Designing a nanobody against a BrnT family toxin

The target was a bacterial BrnT family toxin with this sequence: MRIVDIIWRPEIIDKLSWKHGVTAEEVDQVLFGHPLFRKVQKGQIPGENVYAAFGRTESGRYLTVFFIYKQSREALVLTARDMDSSERKAYERR

The starting binder was a nanobody, numbered here sequentially along its chain: QVQLVESGGGLVQAGGSLRLSCAASGYTSSLDVMGWFRQAPGKEREGVAAMELRDGDTLYADSVKGRFTISRDKGKNTVYLQMDSLKPEDTATYYCAAFEDGTYTSGEFHWGQGTQVTVSS

Folding the sequences together gives this model.
């Protein structure tokens, strides 16, 4: 999967900071780093499915980022949080 | 439609306390998070406190940790912000906020009208 850019809704930036203490910069670092991608759900629009990206920030934080992969190859970020323990173990075994 | 009604703002001396409340009504079953943002004149709106409605987990801005406490009514979508040890820097319009989760889709914020908190020295 190749992501060419991120679509940010301003309210999602606020929600990530408010609910999870996650910054847009940290999400950028994961999505444009070397994440592990997984399809998690079919989207409402054909060809635009929901994915998870598992990756590490530059500071070493383990994040799970959920996004819609648009037909334009842009990622519309839905949410992000710290990985749980099973996600971190799976990520580390890859 | 979700409606948020907040109350409890006012004028208080530094070191004093206030308690804000916010009740959510309407279609509240999909609300994920409730809490507060604040905005001082000439500044960007900032998150103050958030509570996940499913499990009650909380997060606070560093500037208010140990002084502010978010809580909720048992069985209702009403949250409270207990604000202790208030400082002049806490002077702002405080907005109740709720985030409606759209399960693997875009969610949306709902905002109250705001309540003024003024802390005098």
């Amino acid at each position: 999967m190749r992501i060419v850019d991120i679509i940010w809704r301003p309210e999602i930036i606020d929600k990530l900071s408010w609910k999870h203490g996650v910054t847009a910069e940290e999400v950028d670092q994961v999505l444009f780093g070397h994440p592990l991608f997984r399809k998690v759900q079919k989207g409402q629009i054909p060809g635009e499915n929901v994915y998870a990206a598992f990756g590490r920030t530059e500071s070493g934080r383990y994040l799970t980022v959920f996004f819609i992969y648009k037909q334009s190859r842009e990622a519309l970020v839905l949410t992000a949080r710290d990985m749980d323990s099973s996600e971190r173990k799976a990520y580390e075994r890859r | 439609q979700v409606q948020l009604v907040e109350s409890g703002g006012g004028l208080v001396q530094a070191g004093g306390s206030l308690r804000l409340s916010c009740a959510a009504s309407g279609y509240t079953s999909s609300l994920d998070v409730m809490g507060w943002f604040r905005q001082a004149p000439g500044k960007e709106r900032e998150g103050v406190a958030a509570m996940e409605l499913r499990d009650g987990d909380t997060l606070y801005a560093d500037s208010v940790k140990g002084r502010f406490t978010i809580s909720r009514d048992k069985g209702k979508n009403t949250v409270y912000l207990q604000m202790d040890s208030l400082k002049p820097e806490d002077t702002a319009t405080y907005y109740c906020a709720a985030f409606e989760d759209g399960t693997y889709t875009s969610g949306e914020f709902h905002w109250g009208q705001g309540t003024q908190v003024t802390v005098s020295s």

All structures and changes in binding described here were predicted by computation, and none was confirmed by measurement.

The first mutant of the starting design combined V33A in CDR1 with F109I in CDR3, and was predicted to be very harmful. Binder V33 had rested against target W18 and K19, while binder F109 had covered E11, D14, K15 and W18 on the same target helix. The mutant could not be placed reliably on the toxin, so its new contacts were unknown, and neither mutation could be blamed alone.

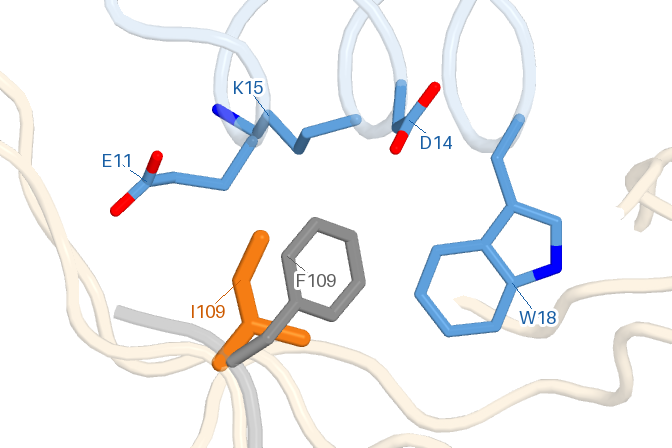
Binder F109I overlaid on the starting pose near target E11, D14, K15 and W18, with the old side chain gray, the new one orange and target residues blue. The close-ups each come from a single predicted structure, whose polar contacts are dashed; a bond that most other predictions lack is treated as absent in the text.

Pairing V33R with S106Q was also predicted to do great harm. Arginine put a long, positive side chain where binder V33 had met target W18 and K19, and may have been repelled by the lysine. In CDR3, glutamine lengthened a serine that had hydrogen-bonded to target R9. No dependable model of the complex emerged to test either explanation.

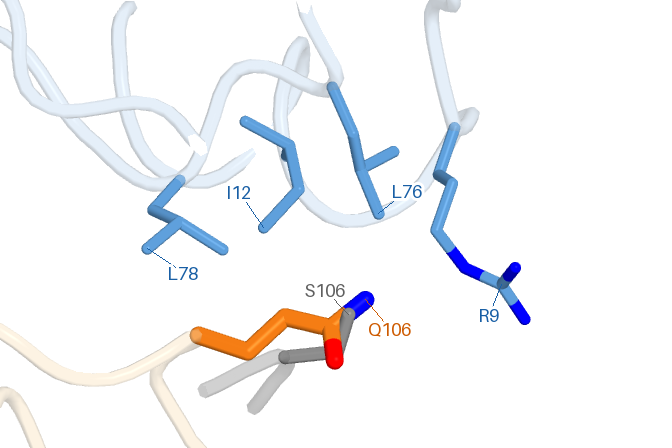
Binder S106Q with target R9, I12, L76 and L78.

A50Y in CDR2, together with S106Y, was predicted to be strongly harmful. Binder A50 had lain directly against target W18, and binder S106 had bonded to target R9. Both small residues became large rings, which suggested crowding, although the mutant's position on the target remained uncertain.

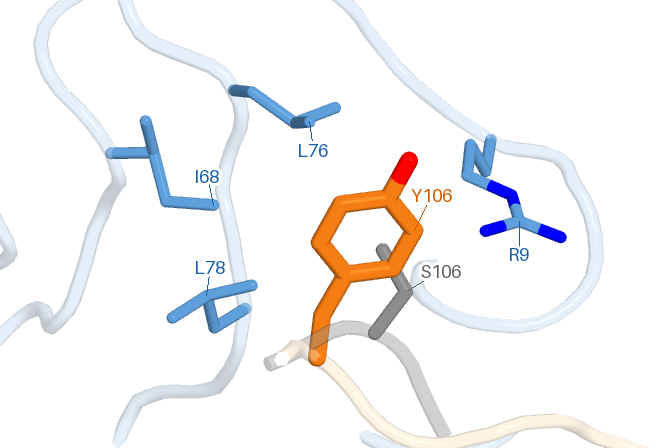
Binder S106Y with target R9, I68, L76 and L78.

The mutant carrying L59V and F99H had a very harmful predicted effect. In the binder, CDR2 residue L59 had touched target H20, and CDR3 residue F99 had leaned on target I12 and K15. Valine has less reach than leucine, and histidine is more polar than phenylalanine, so either nonpolar contact might have suffered. No trustworthy binding geometry was found.

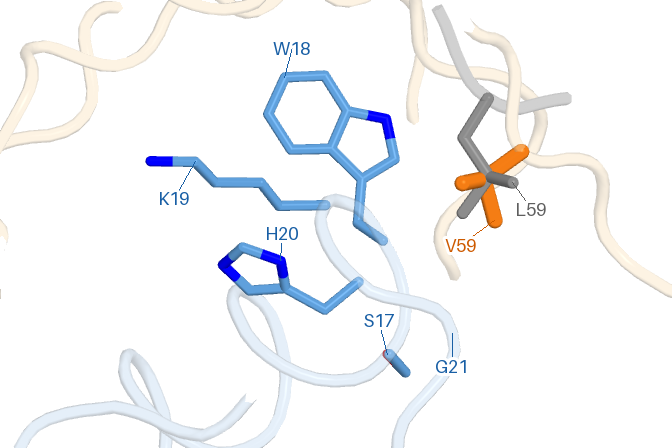
Binder L59V with target S17, W18, K19, H20 and G21.

L59V was next combined with Y104N in CDR3, and the pair was predicted to be highly harmful. Binder Y104 had lain against target V40, Q41 and F66, a largely hydrophobic patch that a small polar amide would probably suit poorly. However, the complex could not be modelled with confidence, and the shorter side chain facing target H20 could also have been responsible.

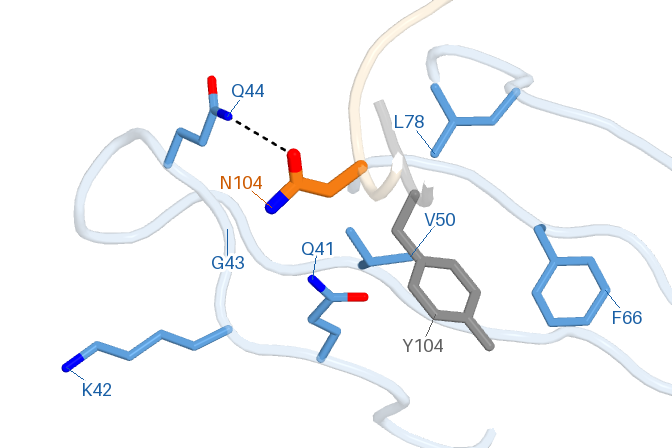
Binder Y104N with target Q41, K42, G43, Q44, V50, F66 and L78.

For L59P with Y104W, the prediction was again one of severe harm. Proline constrained the binder backbone opposite target H20, while tryptophan enlarged the ring that had faced target V40, Q41 and F66. Keeping position 104 aromatic was not sufficient in this pairing, which yielded no credible bound structure. The starting design remained the current lead.

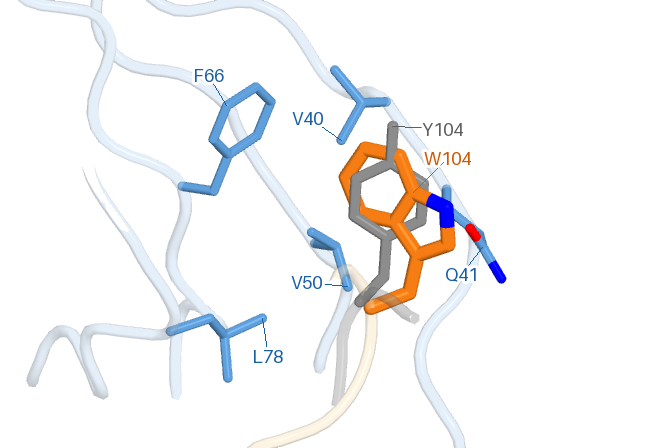
Binder Y104W with target V40, Q41, V50, F66 and L78.

E52D in CDR2, combined with Y104V, was predicted to be helpful. Binder E52 had simply rested against target K19, whereas D52 kept that contact and added a salt bridge. The shorter acid apparently held its charge in a better place for the lysine. Binder V104 gave up the tyrosine's contacts with target V40 and F66 and only grazed Q41, V50, I68 and L78. Elsewhere, binder D32, already paired with target K19, gained a salt bridge to target K15. Better charge pairing was a plausible source of the gain, though the mutations were not tested separately. Both were kept in what became the current lead.

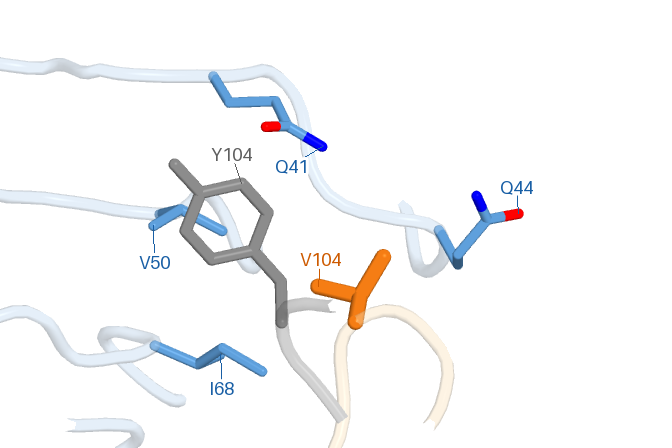
Binder Y104V near target Q41, Q44, V50 and I68, with the old binder overlaid on the new pose.

Adding the CDR3 mutations A98S and G107L to this lead was predicted to be very harmful. Binder A98 had made only faint contact with target W18, and the backbone of binder G107 had hydrogen-bonded to target R9 in the starting design. Glycine permits backbone shapes that leucine disfavors, so the loop may have been strained, but there was no reliable model to show it.

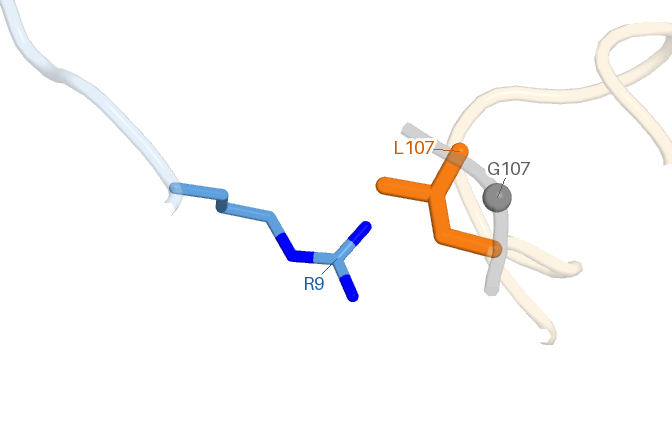
Binder G107L overlaid on the lead's pose near target R9.

A97F with V104M was predicted to cause a large, harmful change. Binder A97 had sat against target W18, where there was probably little room for a phenyl ring. Methionine extended a valine that lay loosely beside target Q41, V50, I68 and L78. Whether it could have filled that space was unclear, because the mutant found no convincing placement.

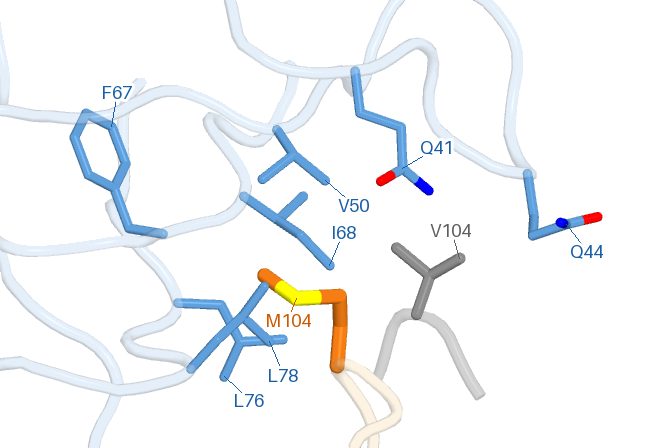
Binder V104M overlaid on the lead's pose near target Q41, Q44, V50, F67, I68, L76 and L78.

The combination of G35L in CDR1 and L59F was predicted to be seriously harmful. Binder G35 had just brushed target W18, and binder L59 had met target H20. Light contact by a glycine need not mean that a side chain will fit there, so the leucine may have obstructed the tryptophan. With the bound geometry unresolved, the phenylalanine's part could not be judged.

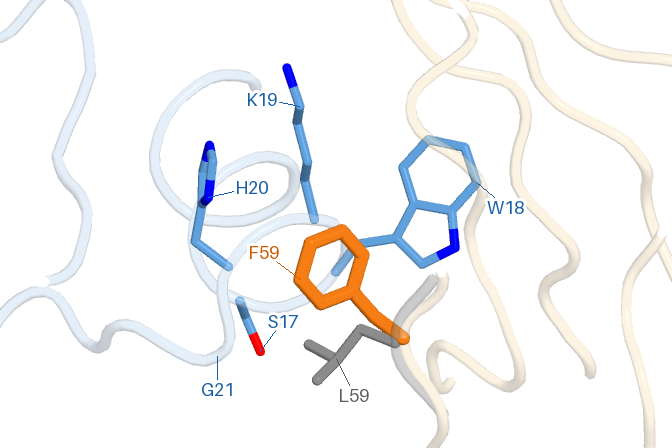
Binder L59F overlaid on the lead's pose near target S17, W18, K19, H20 and G21.

D32E in CDR1 and F109T were together predicted to be very harmful. Binder D32 had formed salt bridges with target K15 and K19, and glutamate preserved the charge but changed its reach. Threonine offered much less nonpolar surface than binder F109 had presented to target E11, D14, K15 and W18. Either change could have mattered, and no reliable complex was obtained.

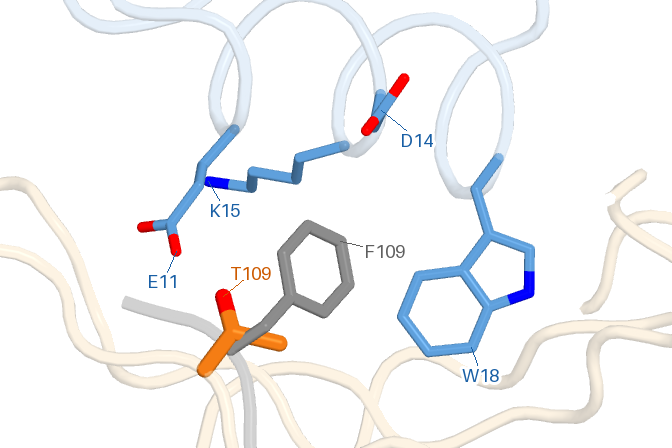
Binder F109T overlaid on the lead's pose near target E11, D14, K15 and W18.

When F109T was paired with V104L instead, the predicted result was still severely harmful. Leucine added modest bulk near target Q41, V50, I68 and L78, but the mutant's new contacts could not be established. The recurrence cast suspicion on threonine as a replacement for the binder ring beside target W18, without clearing either partner mutation.

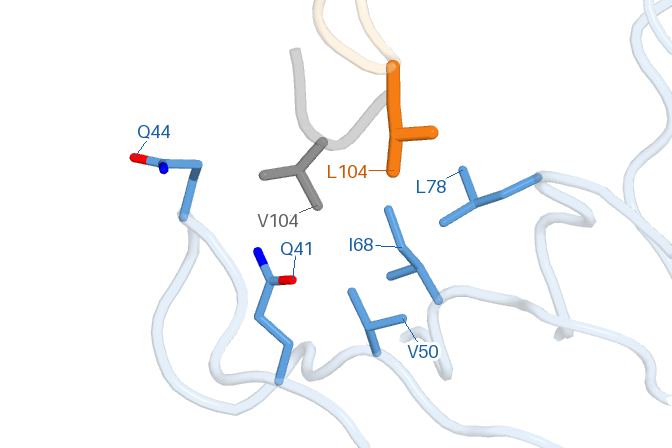
Binder V104L overlaid on the lead's pose near target Q41, Q44, V50, I68 and L78.

S106W with F109Y was predicted to be highly harmful. By this stage binder S106 made only slight contact with target R9, and tryptophan was a very large replacement. Tyrosine added a hydroxyl to the binder ring facing target E11, D14, K15 and W18. Excess bulk in CDR3 was a possible cause, although the modelling settled on no dependable arrangement.

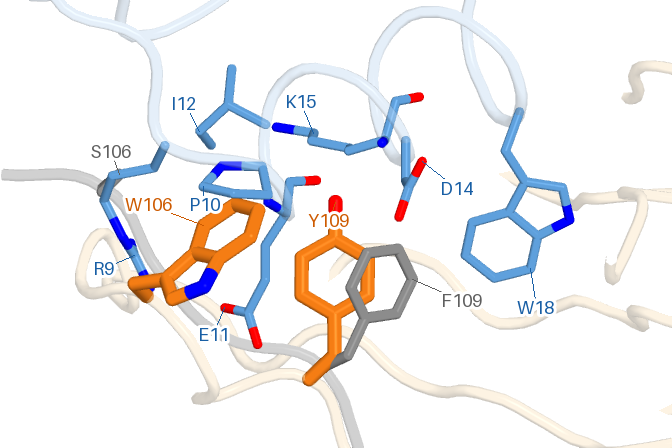
Binder F109Y and S106W overlaid on the lead's pose near target R9, P10, E11, I12, D14, K15 and W18.

L59H with S106P was predicted to be helpful. Where binder L59 had touched target H20, H59 lay along K19, H20 and G21 and hydrogen-bonded to the target backbone at W18. The valine, proline and phenylalanine tried earlier had no side-chain group able to make that bond. Binder P106 replaced the serine's glancing contact with packing against target R9, L76 and L78. Its compact, nonpolar ring suited the leucines and may have steadied the loop, since binder V104 now settled against target Q41 and V50, and binder T105 against target Q44. The credit could not be divided, and both mutations entered the current lead.

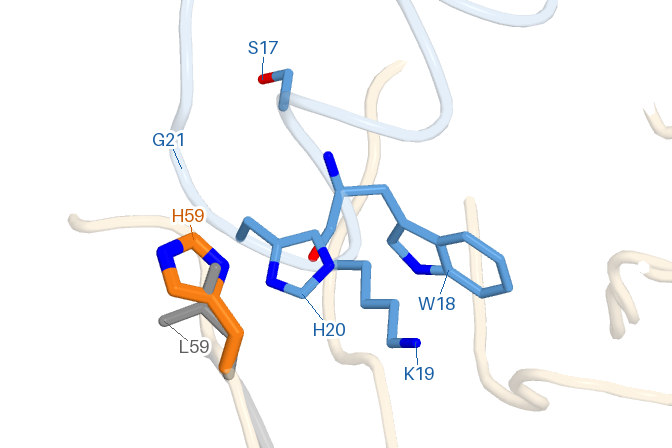
Binder L59H with target S17, W18, K19, H20 and G21.

The reversion D52E, made together with F99I, was predicted to be strongly harmful. Binder E52 still touched target K19 but lost the salt bridge, matching its behavior in the starting design. Binder I99 contacted target K15 and W18, whereas F99 had contacted I12 and K15. Although binder P106 picked up target I12, it lost target R9. The salt bridge from binder D32 to target K15 also disappeared, as did the contact of binder T105 with target Q44. These losses supported keeping both the aspartate and the phenylalanine, without isolating either one.

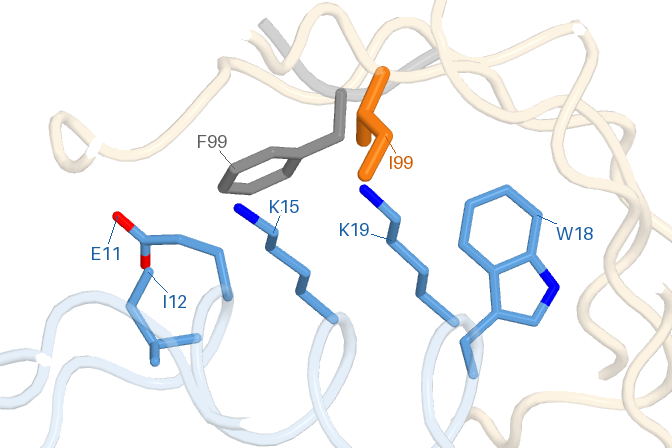
Binder F99I with target E11, I12, K15, W18 and K19.

V33A combined with F109L was predicted to be helpful. Binder A33 retained the valine's contacts with target W18 and K19. Binder L109 kept target E11 and W18 but gave up D14 and K15, while binder F37 gained contact with target D14 and binder A50 with target K19. The smaller side chains may have let the helix sit closer. V33A had also appeared in the first mutant, beside F109I, so branching at position 109 might matter, but the rest of the binder had changed as well. Both mutations were carried into the current lead.

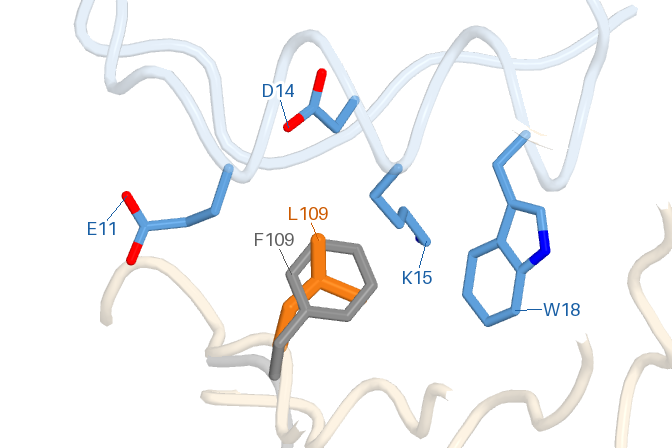
Binder F109L with target E11, D14, K15 and W18.

G35Y with G107N was predicted to be very harmful. Binder G35 had lightly touched target W18, and binder G107 had skimmed target R9, E11 and I12. No well-defined complex resulted. As with the earlier leucines at these positions, the added side chains may have crowded the interface or altered the backbone, so the current lead was retained.

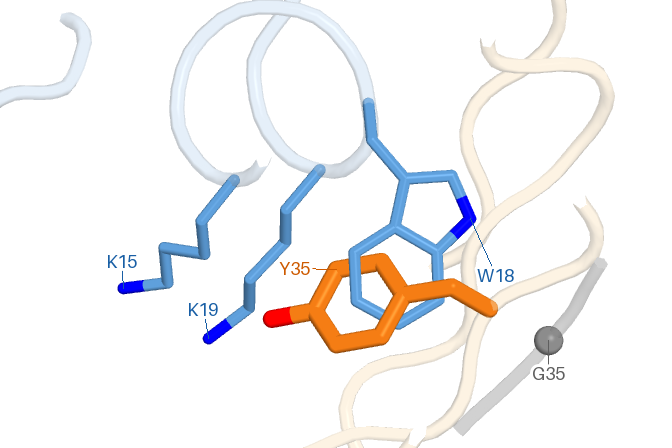
Binder G35Y overlaid on the lead's pose near target K15, W18 and K19.

The best design overall carried V33A, E52D, L59H, Y104V, S106P and F109L. It had a confidently modelled interface and was predicted to bind far better than the starting nanobody.

Its sequence was: QVQLVESGGGLVQAGGSLRLSCAASGYTSSLDAMGWFRQAPGKEREGVAAMDLRDGDTHYADSVKGRFTISRDKGKNTVYLQMDSLKPEDTATYYCAAFEDGTVTPGELHWGQGTQVTVSS

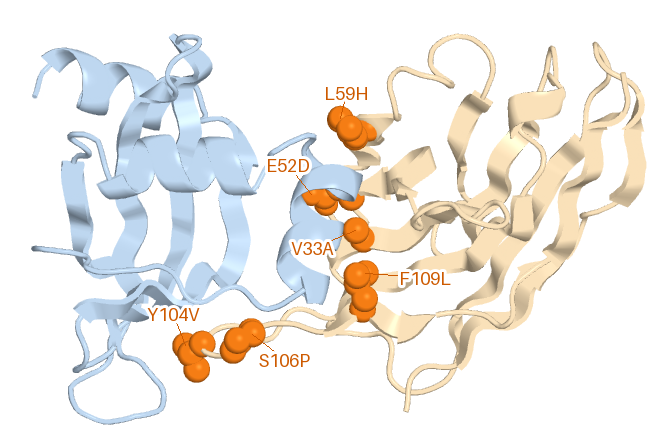
The final complex, with the target pale blue, the binder pale orange and side chains that differ from the start shown as orange spheres.

Taken together, the predictions favored a binder built around target W18. Binder A33, F37, A50, A97 and L109 enclosed this tryptophan with nonpolar side chains, while framework residues W36 and A49 supplied backbone hydrogen bonds to it. Around that core, the target's charges were best met by short acids at binder positions 32 and 52, with D32 pairing with target K15 and K19, and D52 with K19. Binder R45 paired with target D14, histidine at binder position 59 bonded to the target backbone at W18, and binder F99 covered target I12 and K15.

On the neighboring strands and loops, the predictions favored compact CDR3 residues: binder V104 against target Q41, Q44 and V50, binder T105 against target Q44, and binder P106 against target R9, L76 and L78. They disfavored mutants that replaced binder G35 or G107, put rings at 50 or 97, placed arginine at 33, lengthened the acids, or introduced glutamine, tyrosine or tryptophan at 106. Those warnings came from paired mutations and remain tentative for any single position, but the overall preference was for close fit and well-placed polar groups over added bulk.